A binder for this site on a DUF732 domain-containing protein from Mycobacteriaceae faced a mixed chemical problem. Aromatic and aliphatic side chains, which favor burial, lay among charged and polar groups, which need partners when they give up water.

Target: MRASIPAVASVSFSLILAATASADTDDEVFLQKLANDGIREFPHPLVQEGHSICHTIDLGPSGGGYVPDVLDRMSQTFHQWLTHQQTADLVVDSVLAYCPYDRDKLNF

Starting antibody Fv: VH: EVQLVQSGAEVKKPGESLNISCKASGYSFTDDWIAWVRQLPGKGLEWMGIIYPDDSDTRYSPSFQGQVTISADKSISTAYLQWRSLKASDSAVYYCARNDLPNGDFGLWGRGTLVTVSS VL: QSVLTQPPSVSGAPGQRVTISCAGSSSNIGAGYDVYWYQQLPGTAPKLLIYGNNNRPSGVPDRFSGSKSGTSASLAITGLQAEDEADYYCQSYDSSGLLKPVFGTGTKVTVL

In silico complex, binder last:
């Protein structure tokens, strides 16, 4: 599996929009990032997936939050919905939008 | 008034084609997904498929994939559910419903179209 | 699989409390997706009763309440009234294939 940290677009985009961030504003930025990655879905459950990903990663490795394991499980679960790259993009975009303090965990 | 107006009841024979419609009014048709839901006599709600009218992105329940066609004409704010060849087992009430994107609920429903397929 | 399981029926006397279970799986309710509830009065289209697990739309009485835990959800009706006699459906999203809505099997509430 390719380690996907599309740092260029995510970093610049997040910094500009996060200056006025609220829950609704974060959701709009997240959904736009996903749309740019080719993921256009039902907005509400997609935002919930983003928060669920962050919650899982926050649990740490012993709680199932080791990012390579998260990616592997999600790729198996979503294979009829998302490509491997789209799954990685979803994880990265979720972390950058909702749990940026976990950003370093994306370096594997 | 915000509403979904469905076409009237249909009485058909097996093998005939059918196109039923769901016309939106009072809101921007291209803003929200439109779902089709089947209810067999005395049975529950079955999601058949859903369409995003702005770009016609369409998704089918596996049980209905290849069995029906869902489409939309945004110039007249109308979604369609189509059969090429009806079966007696298609006798049901068919609802269209709008998915409210902020909350993810189905808060707006048509009144239903009764389809009766018999010889 | 890819279906939310509800009891076929529940019943209660006027004024009593009834609950309706909605059993899901790790690909729907267990994945963290919201649960929605719909009331279908005889001969009518479904009507949104609960969204976001426990939120009532305007006009829905507070005797209707929802909850979610683990892979399951529950609708409670307190102070049961004759007008509550209807079919009730839970709904969530499921990601085991394409992300999609999934409905429960439905529960008929009978007021004794």
């Amino acid at each position: 599996m390719r380690a996907s940290i599309p740092a260029v677009a995510s970093v610049s985009f997040s910094l500009i929009l996060a200056a006025t961030a609220s829950a609704d504003t974060d959701d709009e930025v997240f959904l736009q990032k996903l749309a740019n990655d080719g993921i256009r879905e039902f907005p509400h459950p997609l935002v919930q997936e983003g928060h669920s990903i962050c919650h899982t990663i926050d649990l740490g490795p012993s709680g199932g939050g080791y990012v390579p394991d998260v990616l592997d499980r999600m790729s198996q679960t979503f294979h009829q919905w998302l490509t491997h790259q789209q799954t990685a993009d979803l994880v990265v975009d979720s972390v950058l939008a909702y749990c940026p303090y976990d950003r370093d965990k994306l370096n594997f | 008034e915000v509403q979904l107006v469905q076409s009237g009841a249909e009485v058909k024979k097996p093998g005939e084609s059918l196109n039923i419609s769901c016309k939106a009014s009072g809101y921007s048709f291209t803003d929200d997904w439109i779902a089709w839901v089947r209810q067999l006599p005395g049975k529950g709600l079955e999601w058949m498929g859903i369409i995003y009218p702005d770009d016609s992105d369409t998704r089918y329940s596996p049980s209905f994939q290849g069995q029906v066609t869902i489409s939309a004409d945004k110039s007249i704010s109308t979604a369609y559910l189509q059969w090429r060849s009806l079966k007696a087992s298609d006798s049901a009430v068919y609802y269209c419903a709008r998915n409210d994107l902020p909350n993810g609920d189905f808060g707006l429903w048509g009144r239903g179209t009764l389809v009766t397929v018999s010889s | 699989q890819s279906v939310l399981t509800q009891p076929p029926s529940v019943s209660g006397a006027p004024g009593q409390r009834v609950t309706i279970s909605c059993a899901g799986s790790s690909s729907n309710i267990g994945a963290g997706y919201d649960v929605y509830w719909y009331q279908q009065l005889p001969g009518t289209a479904p009507k949104l009763l609960i969204y976001g697990n426990n939120n009532r739309p305007s006009g829905v009485p507070d005797r209707f309440s929802g909850s979610k835990s683990g892979t399951s959800a529950s609708l409670a009706i307190t102070g049961l009234q004759a007008e509550d006699e209807a079919d009730y459906y839970c709904q969530s999203y499921d990601s085991s294939g394409l992300l999609k809505p999934v409905f429960g099997t439905g529960t008929k509430v009978t007021v004794l």

HC and LC denote the antibody's heavy and light chains, each numbered sequentially; residues without a chain label belong to the target. All structures and binding outcomes were computed, and none were measured.

In the starting model, the HC met Arg40 and Glu41 with opposite charges, and both chains surrounded Phe42. The LC also hydrogen-bonded to His44, Gln48 and Glu49 and touched Phe78 and Trp81. This design served as the current lead until a variant displaced it.

## Variant 1

For LC Y93D + LC L99F, predicted binding deteriorated. LC Tyr93 had packed against Phe42 and Pro45, and LC Leu99 against Glu41, Pro45 and Trp81. The variant could not be placed reliably, but putting a carboxylate against nonpolar rings was a plausible liability.

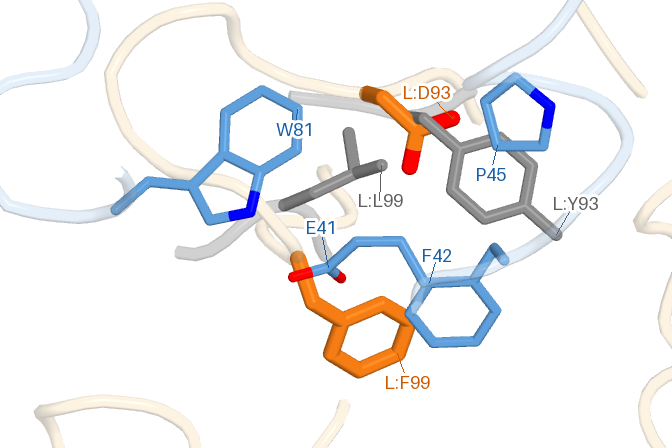
LC Y93D + LC L99F overlaid on the earlier pose near Phe42, Pro45 and Trp81, with old side chains gray, new ones orange and target residues blue. In every panel, a dashed line is a polar contact in that particular model; some don't hold up in repeat predictions, and the text doesn't count them.

## Variant 2

Under LC S96Y + LC L99F, predicted affinity went up. LC Ser96 had only grazed Thr77 and Gln80, whereas tyrosine rested on Trp81. LC Phe99 kept Glu41 and Pro45 and traded Trp81 for Leu46, Glu49 and Phe78, while LC Tyr36 gained a hydrogen bond to His44.

The larger rings probably buried more surface, and their success cast suspicion on LC Y93D in variant 1. This became the current lead.

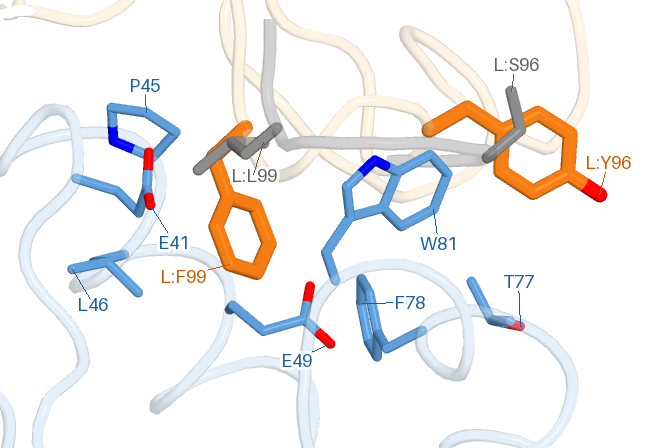
LC S96Y + LC L99F with Pro45, Leu46, Phe78 and Trp81.

## Variant 3

One would have expected HC Y52K + LC K100Q to bind much more weakly than the current lead. HC residue 52 barely engaged the target in either form. LC Lys100, however, had formed a salt bridge with Glu41 and packed against Phe42. Neutral glutamine lost the bridge and only brushed the ring, the likelier cause.

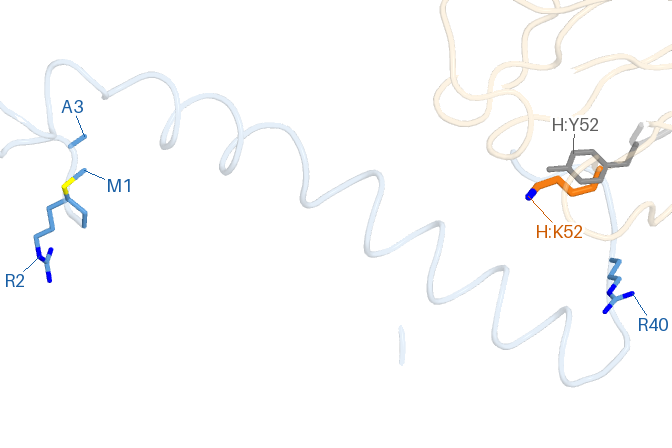
HC Y52K with Arg2 and Arg40.

## Variant 4

The prediction was that LC D34E + LC Y93V weakened binding sharply. LC Asp34 had hydrogen-bonded to His44 and Gln48, and LC Tyr93 had covered Phe42 and Pro45. No dependable pose emerged. Glutamate may have overshot those polar partners, or valine left a gap.

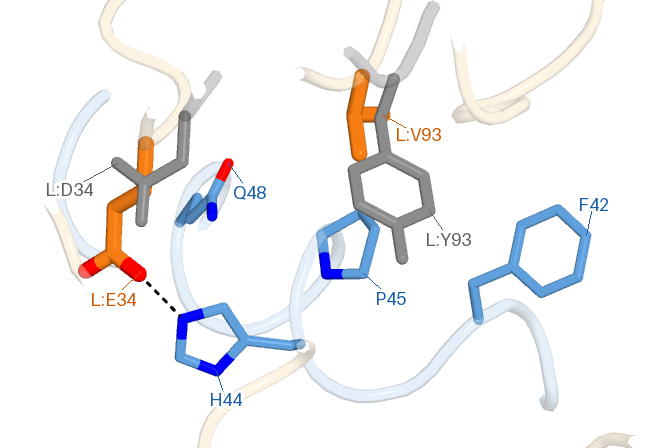
LC D34E + LC Y93V with Phe42, His44, Pro45 and Gln48.

## Variant 5

Introducing HC N99R + LC Y36L greatly lowered predicted binding. HC Asn99 had sat against Phe42, and LC Tyr36 had hydrogen-bonded to His44. The new arrangement was uncertain, though a long, charged arginine seemed ill-suited to the space beside Phe42.

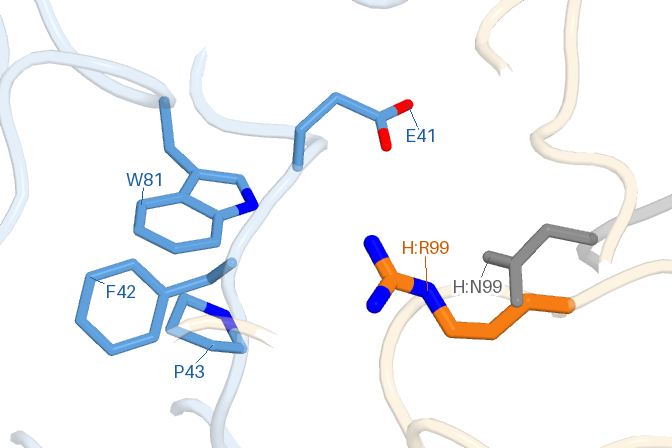
HC N99R with Phe42 and Pro43.

## Variant 6

For HC D57A + HC L101A, modelled binding persisted about unchanged. HC Ala57 gave up a salt bridge to Arg40, and HC Ala101 kept Pro43 but lost Leu31. HC Asp55 may have been partner enough for Arg40. The current lead stayed.

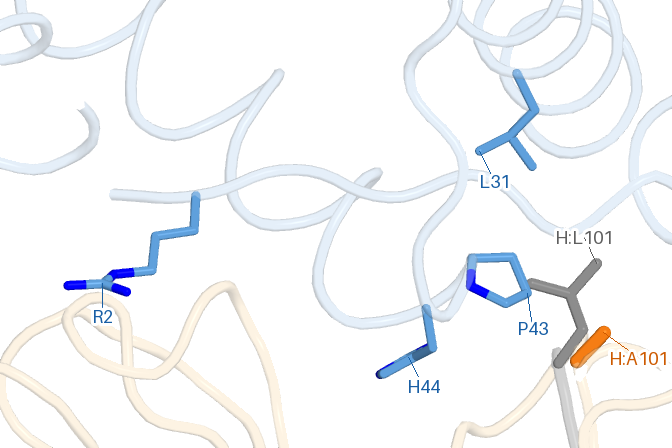
HC L101A with Leu31, Pro43 and His44.

## Variant 7

Under HC I50L + LC Y96H, computed affinity went down. The new residues still touched Phe42 and Trp81, respectively, but the HC Asp57 bridge to Arg40 disappeared. Since variant 6 had tolerated that loss, altered branching or a smaller, more polar ring was the likelier explanation.

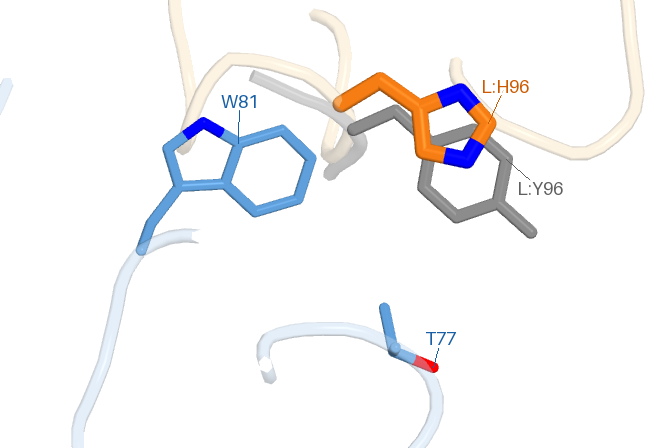
LC Y96H with Thr77 and Trp81.

## Variant 8

HC Y52W + LC G97F was expected to bind more weakly. Both swaps turned glancing contacts into packing, HC Trp52 on Arg40 and LC Phe97 on Trp81. Yet LC Tyr96 lost Trp81, and LC Tyr36 lost its bond to His44. The added bulk may have disturbed its neighbors.

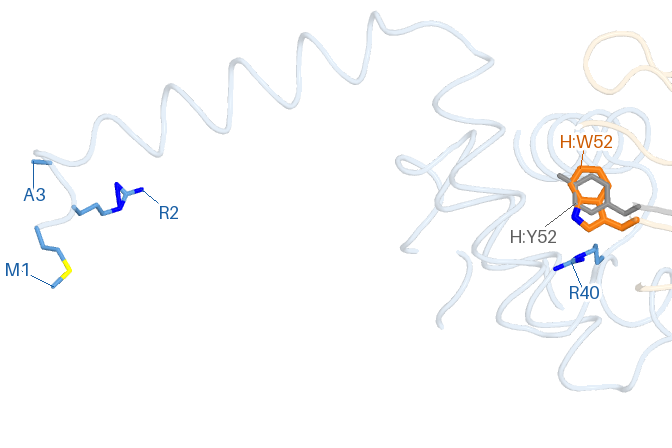
HC Y52W with Arg2 and Arg40.

## Variant 9

The models suggested that HC D31E + LC S95W strengthened binding. HC residue 31 made no stable contact before or after. LC Ser95 had touched Phe78, and tryptophan covered Thr77 as well.

That broader packing probably outweighed the loss of LC Asp34 packing on Gln48 and of the LC Tyr36 bond to His44. This became the current lead.

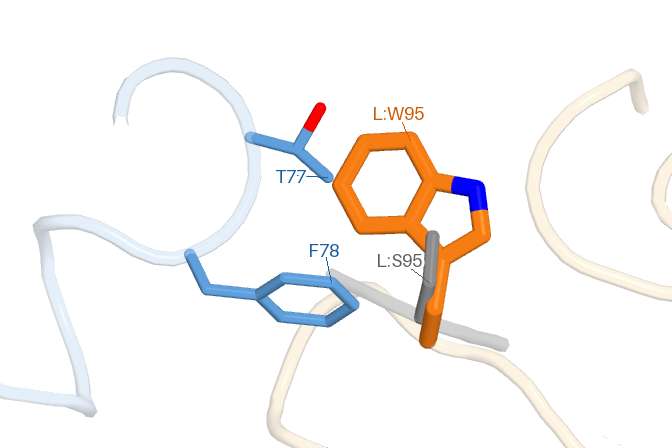
LC S95W with Thr77 and Phe78.

## Variant 10

Introducing LC Y96D + LC G97S lowered predicted binding substantially. LC Tyr96 had lain against Trp81, which aspartate scarcely reached; LC residue 97 remained marginal. Lost ring packing could have contributed, as could losing glycine's backbone freedom.

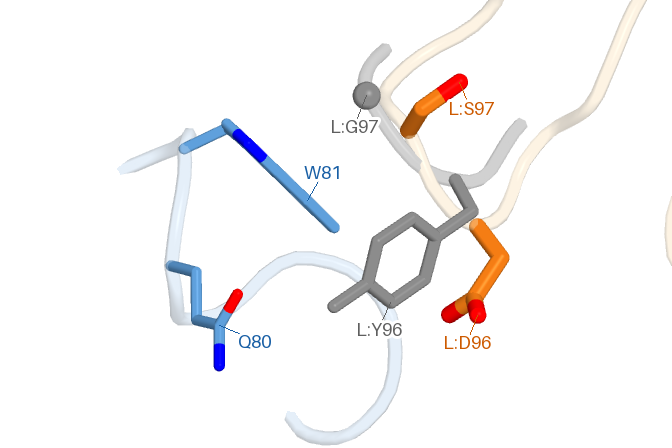
LC Y96D + LC G97S with Gln80 and Trp81.

## Variant 11

For HC E31T + LC Y36V, predicted binding stayed about level. HC residue 31 still had no steady partner, and LC Val36 gave up only a faint contact with His44. This tolerance pointed toward LC Trp95 as the useful swap in variant 9. Neither new swap was kept.

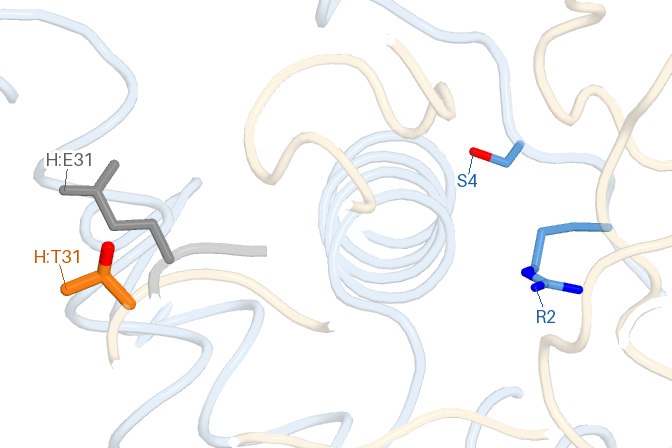
HC E31T with Arg2 and Ser4.

## Variant 12

Under HC L101D + LC Y33E, modelled affinity fell steeply. HC Leu101 had packed on Leu31 and Pro43, while LC Tyr33 had covered Pro45 and hydrogen-bonded to Glu49. The pose became unreliable, plausibly because one carboxylate faced nonpolar surface and the other faced a like charge.

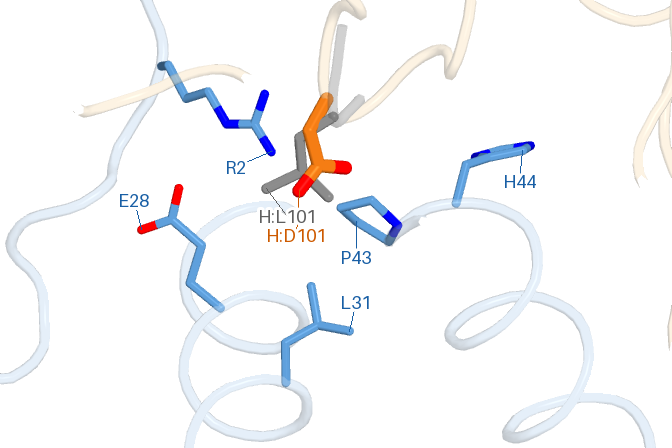
HC L101D overlaid on the earlier pose near Glu28, Leu31 and Pro43.

## Variant 13

HC P102A + LC P101T was expected to bind far more weakly. HC Ala102 retained the backbone bond to His44, and LC Thr101 still touched Phe42. Elsewhere, LC Asp34 lost its backbone bond to Gln48, and LC Lys100 left Phe42. These changes hardly explained the size of the drop; the prolines may have held their loops in shape.

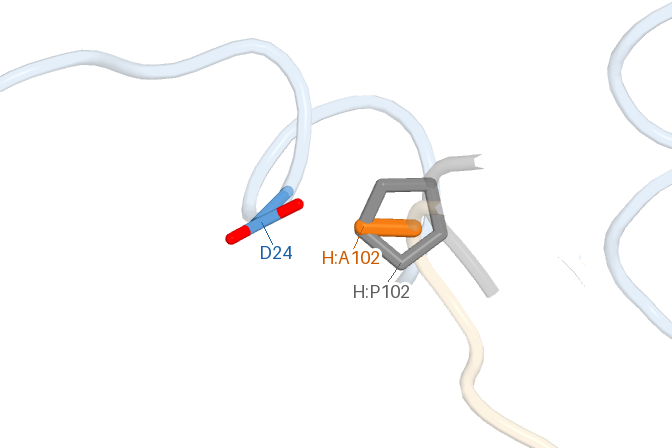
HC P102A with Asp24.

## Variant 14

The prediction was that HC D32W + LC Y33D weakened binding severely. HC Asp32 had lacked a steady contact, whereas LC Tyr33 had engaged Pro45 and Glu49. No credible pose was found. As in variant 12, an acid near Glu49 was suspect, though the tryptophan could not be cleared.

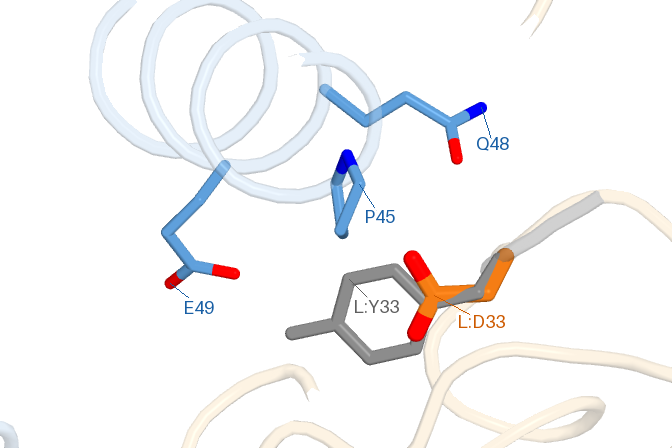
LC Y33D overlaid on the earlier pose near Pro45, Gln48 and Glu49.

## Variant 15

Introducing HC L101S + LC G97S cut predicted binding heavily. HC Ser101 kept Pro43 and lost Leu31, just as the tolerated alanine had. LC Ser97 still only skimmed Trp81, but LC Tyr96 lost that ring and HC Trp47 lost Phe42. Serine's polarity at HC residue 101, or a changed loop shape without LC Gly97, might have been responsible.

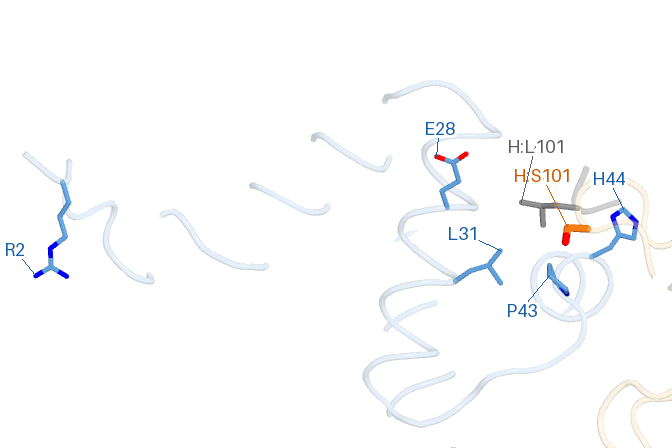
HC L101S with Leu31, Pro43 and His44.

## Variant 16

For HC R59I + LC Y33T, computed binding deteriorated. HC Arg59 had bridged to Glu41 and hydrogen-bonded to the Arg40 backbone; isoleucine merely packed against both. LC Thr33 lost Pro45 and Glu49. The pose shifted, and its new contacts apparently failed to repay these losses.

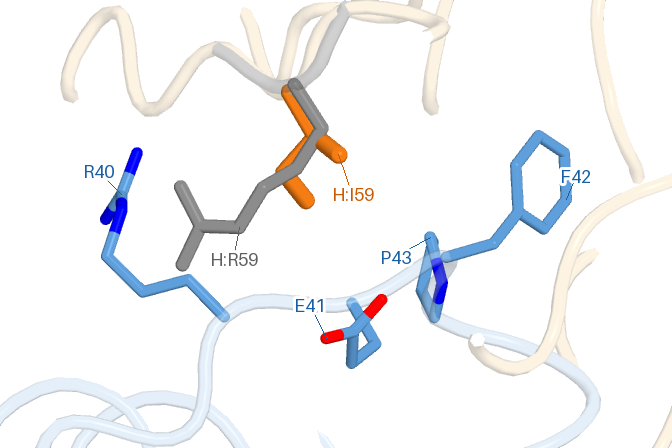
HC R59I with Arg40, Glu41 and Phe42, the old binder overlaid on the new pose.

## Variant 17

Under HC D55N + HC G104I, predicted affinity held roughly steady. HC Asn55 lost the Arg40 salt bridge, and HC Ile104 lost glycine's slight contact with His44. The binder shifted, breaking the HC Arg59 bonds but bringing HC Trp33 to Glu28 and Leu31, which may have compensated. The current lead was retained.

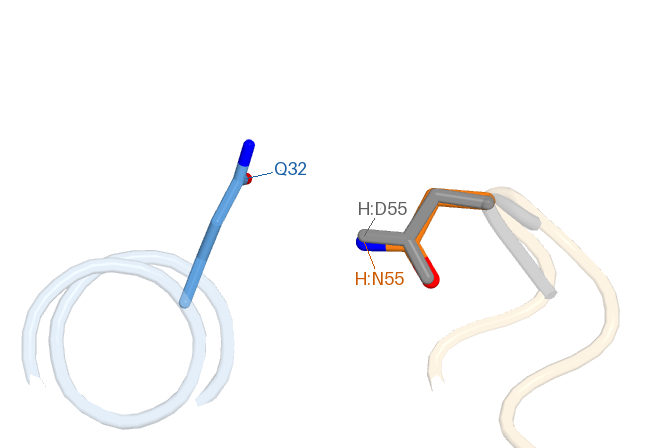
HC D55N with Gln32, the old binder overlaid on the new pose.

## Variant 18

LC W95Q + LC L98I was expected to bind much more weakly. LC Gln95 still reached Thr77 and Phe78, though without an aromatic face. LC Ile98 kept Glu41, Trp81 and Leu82 but lost Phe78, and LC Lys100 let go of Glu41 and Phe42. Poorer packing may have unsettled the loop.

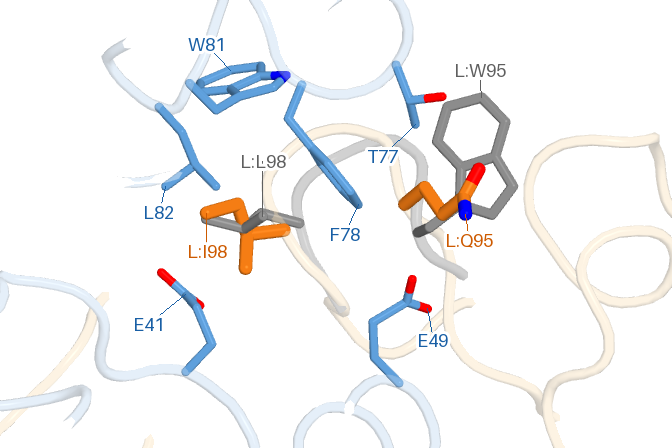
LC W95Q + LC L98I with Glu41, Thr77, Phe78 and Trp81.

## What the predictions favored

The best design was variant 9, carrying HC D31E + LC S95W + LC S96Y + LC L99F. Its predicted binding was far better than the start's, with moderate confidence in the interface.

Final design: VH: EVQLVQSGAEVKKPGESLNISCKASGYSFTEDWIAWVRQLPGKGLEWMGIIYPDDSDTRYSPSFQGQVTISADKSISTAYLQWRSLKASDSAVYYCARNDLPNGDFGLWGRGTLVTVSS VL: QSVLTQPPSVSGAPGQRVTISCAGSSSNIGAGYDVYWYQQLPGTAPKLLIYGNNNRPSGVPDRFSGSKSGTSASLAITGLQAEDEADYYCQSYDWYGLFKPVFGTGTKVTVL

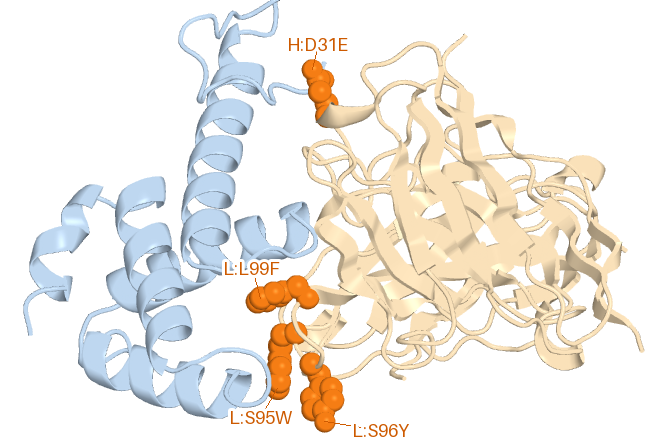
The final complex, with the target pale blue, the binder pale orange and side chains that differ from the start as orange spheres.

Because swaps came in pairs, preferences at single positions remained inferences. The predictions favored aromatic rings at LC Trp95, Tyr96 and Phe99, along with LC Leu98, to cover the surface around Phe78 and Trp81. They also favored keeping Phe42 enclosed by LC Tyr93, LC Pro101, HC Ile50 and HC Asn99.

At the polar margins, they favored LC Tyr33 over Pro45 and Glu49, a short acid at LC Asp34 for His44 and Gln48, and positive charge toward Glu41 from LC Lys100 and, less clearly, HC Arg59. HC residue 31, LC residue 36 and either acid facing Arg40 appeared negotiable, and HC residue 101 accepted leucine or alanine.

The predictions argued against acids at LC residues 33, 93 and 96, polar side chains at HC residue 101, arginine at HC residue 99, and replacing LC Gly97 or the pair of HC Pro102 and LC Pro101.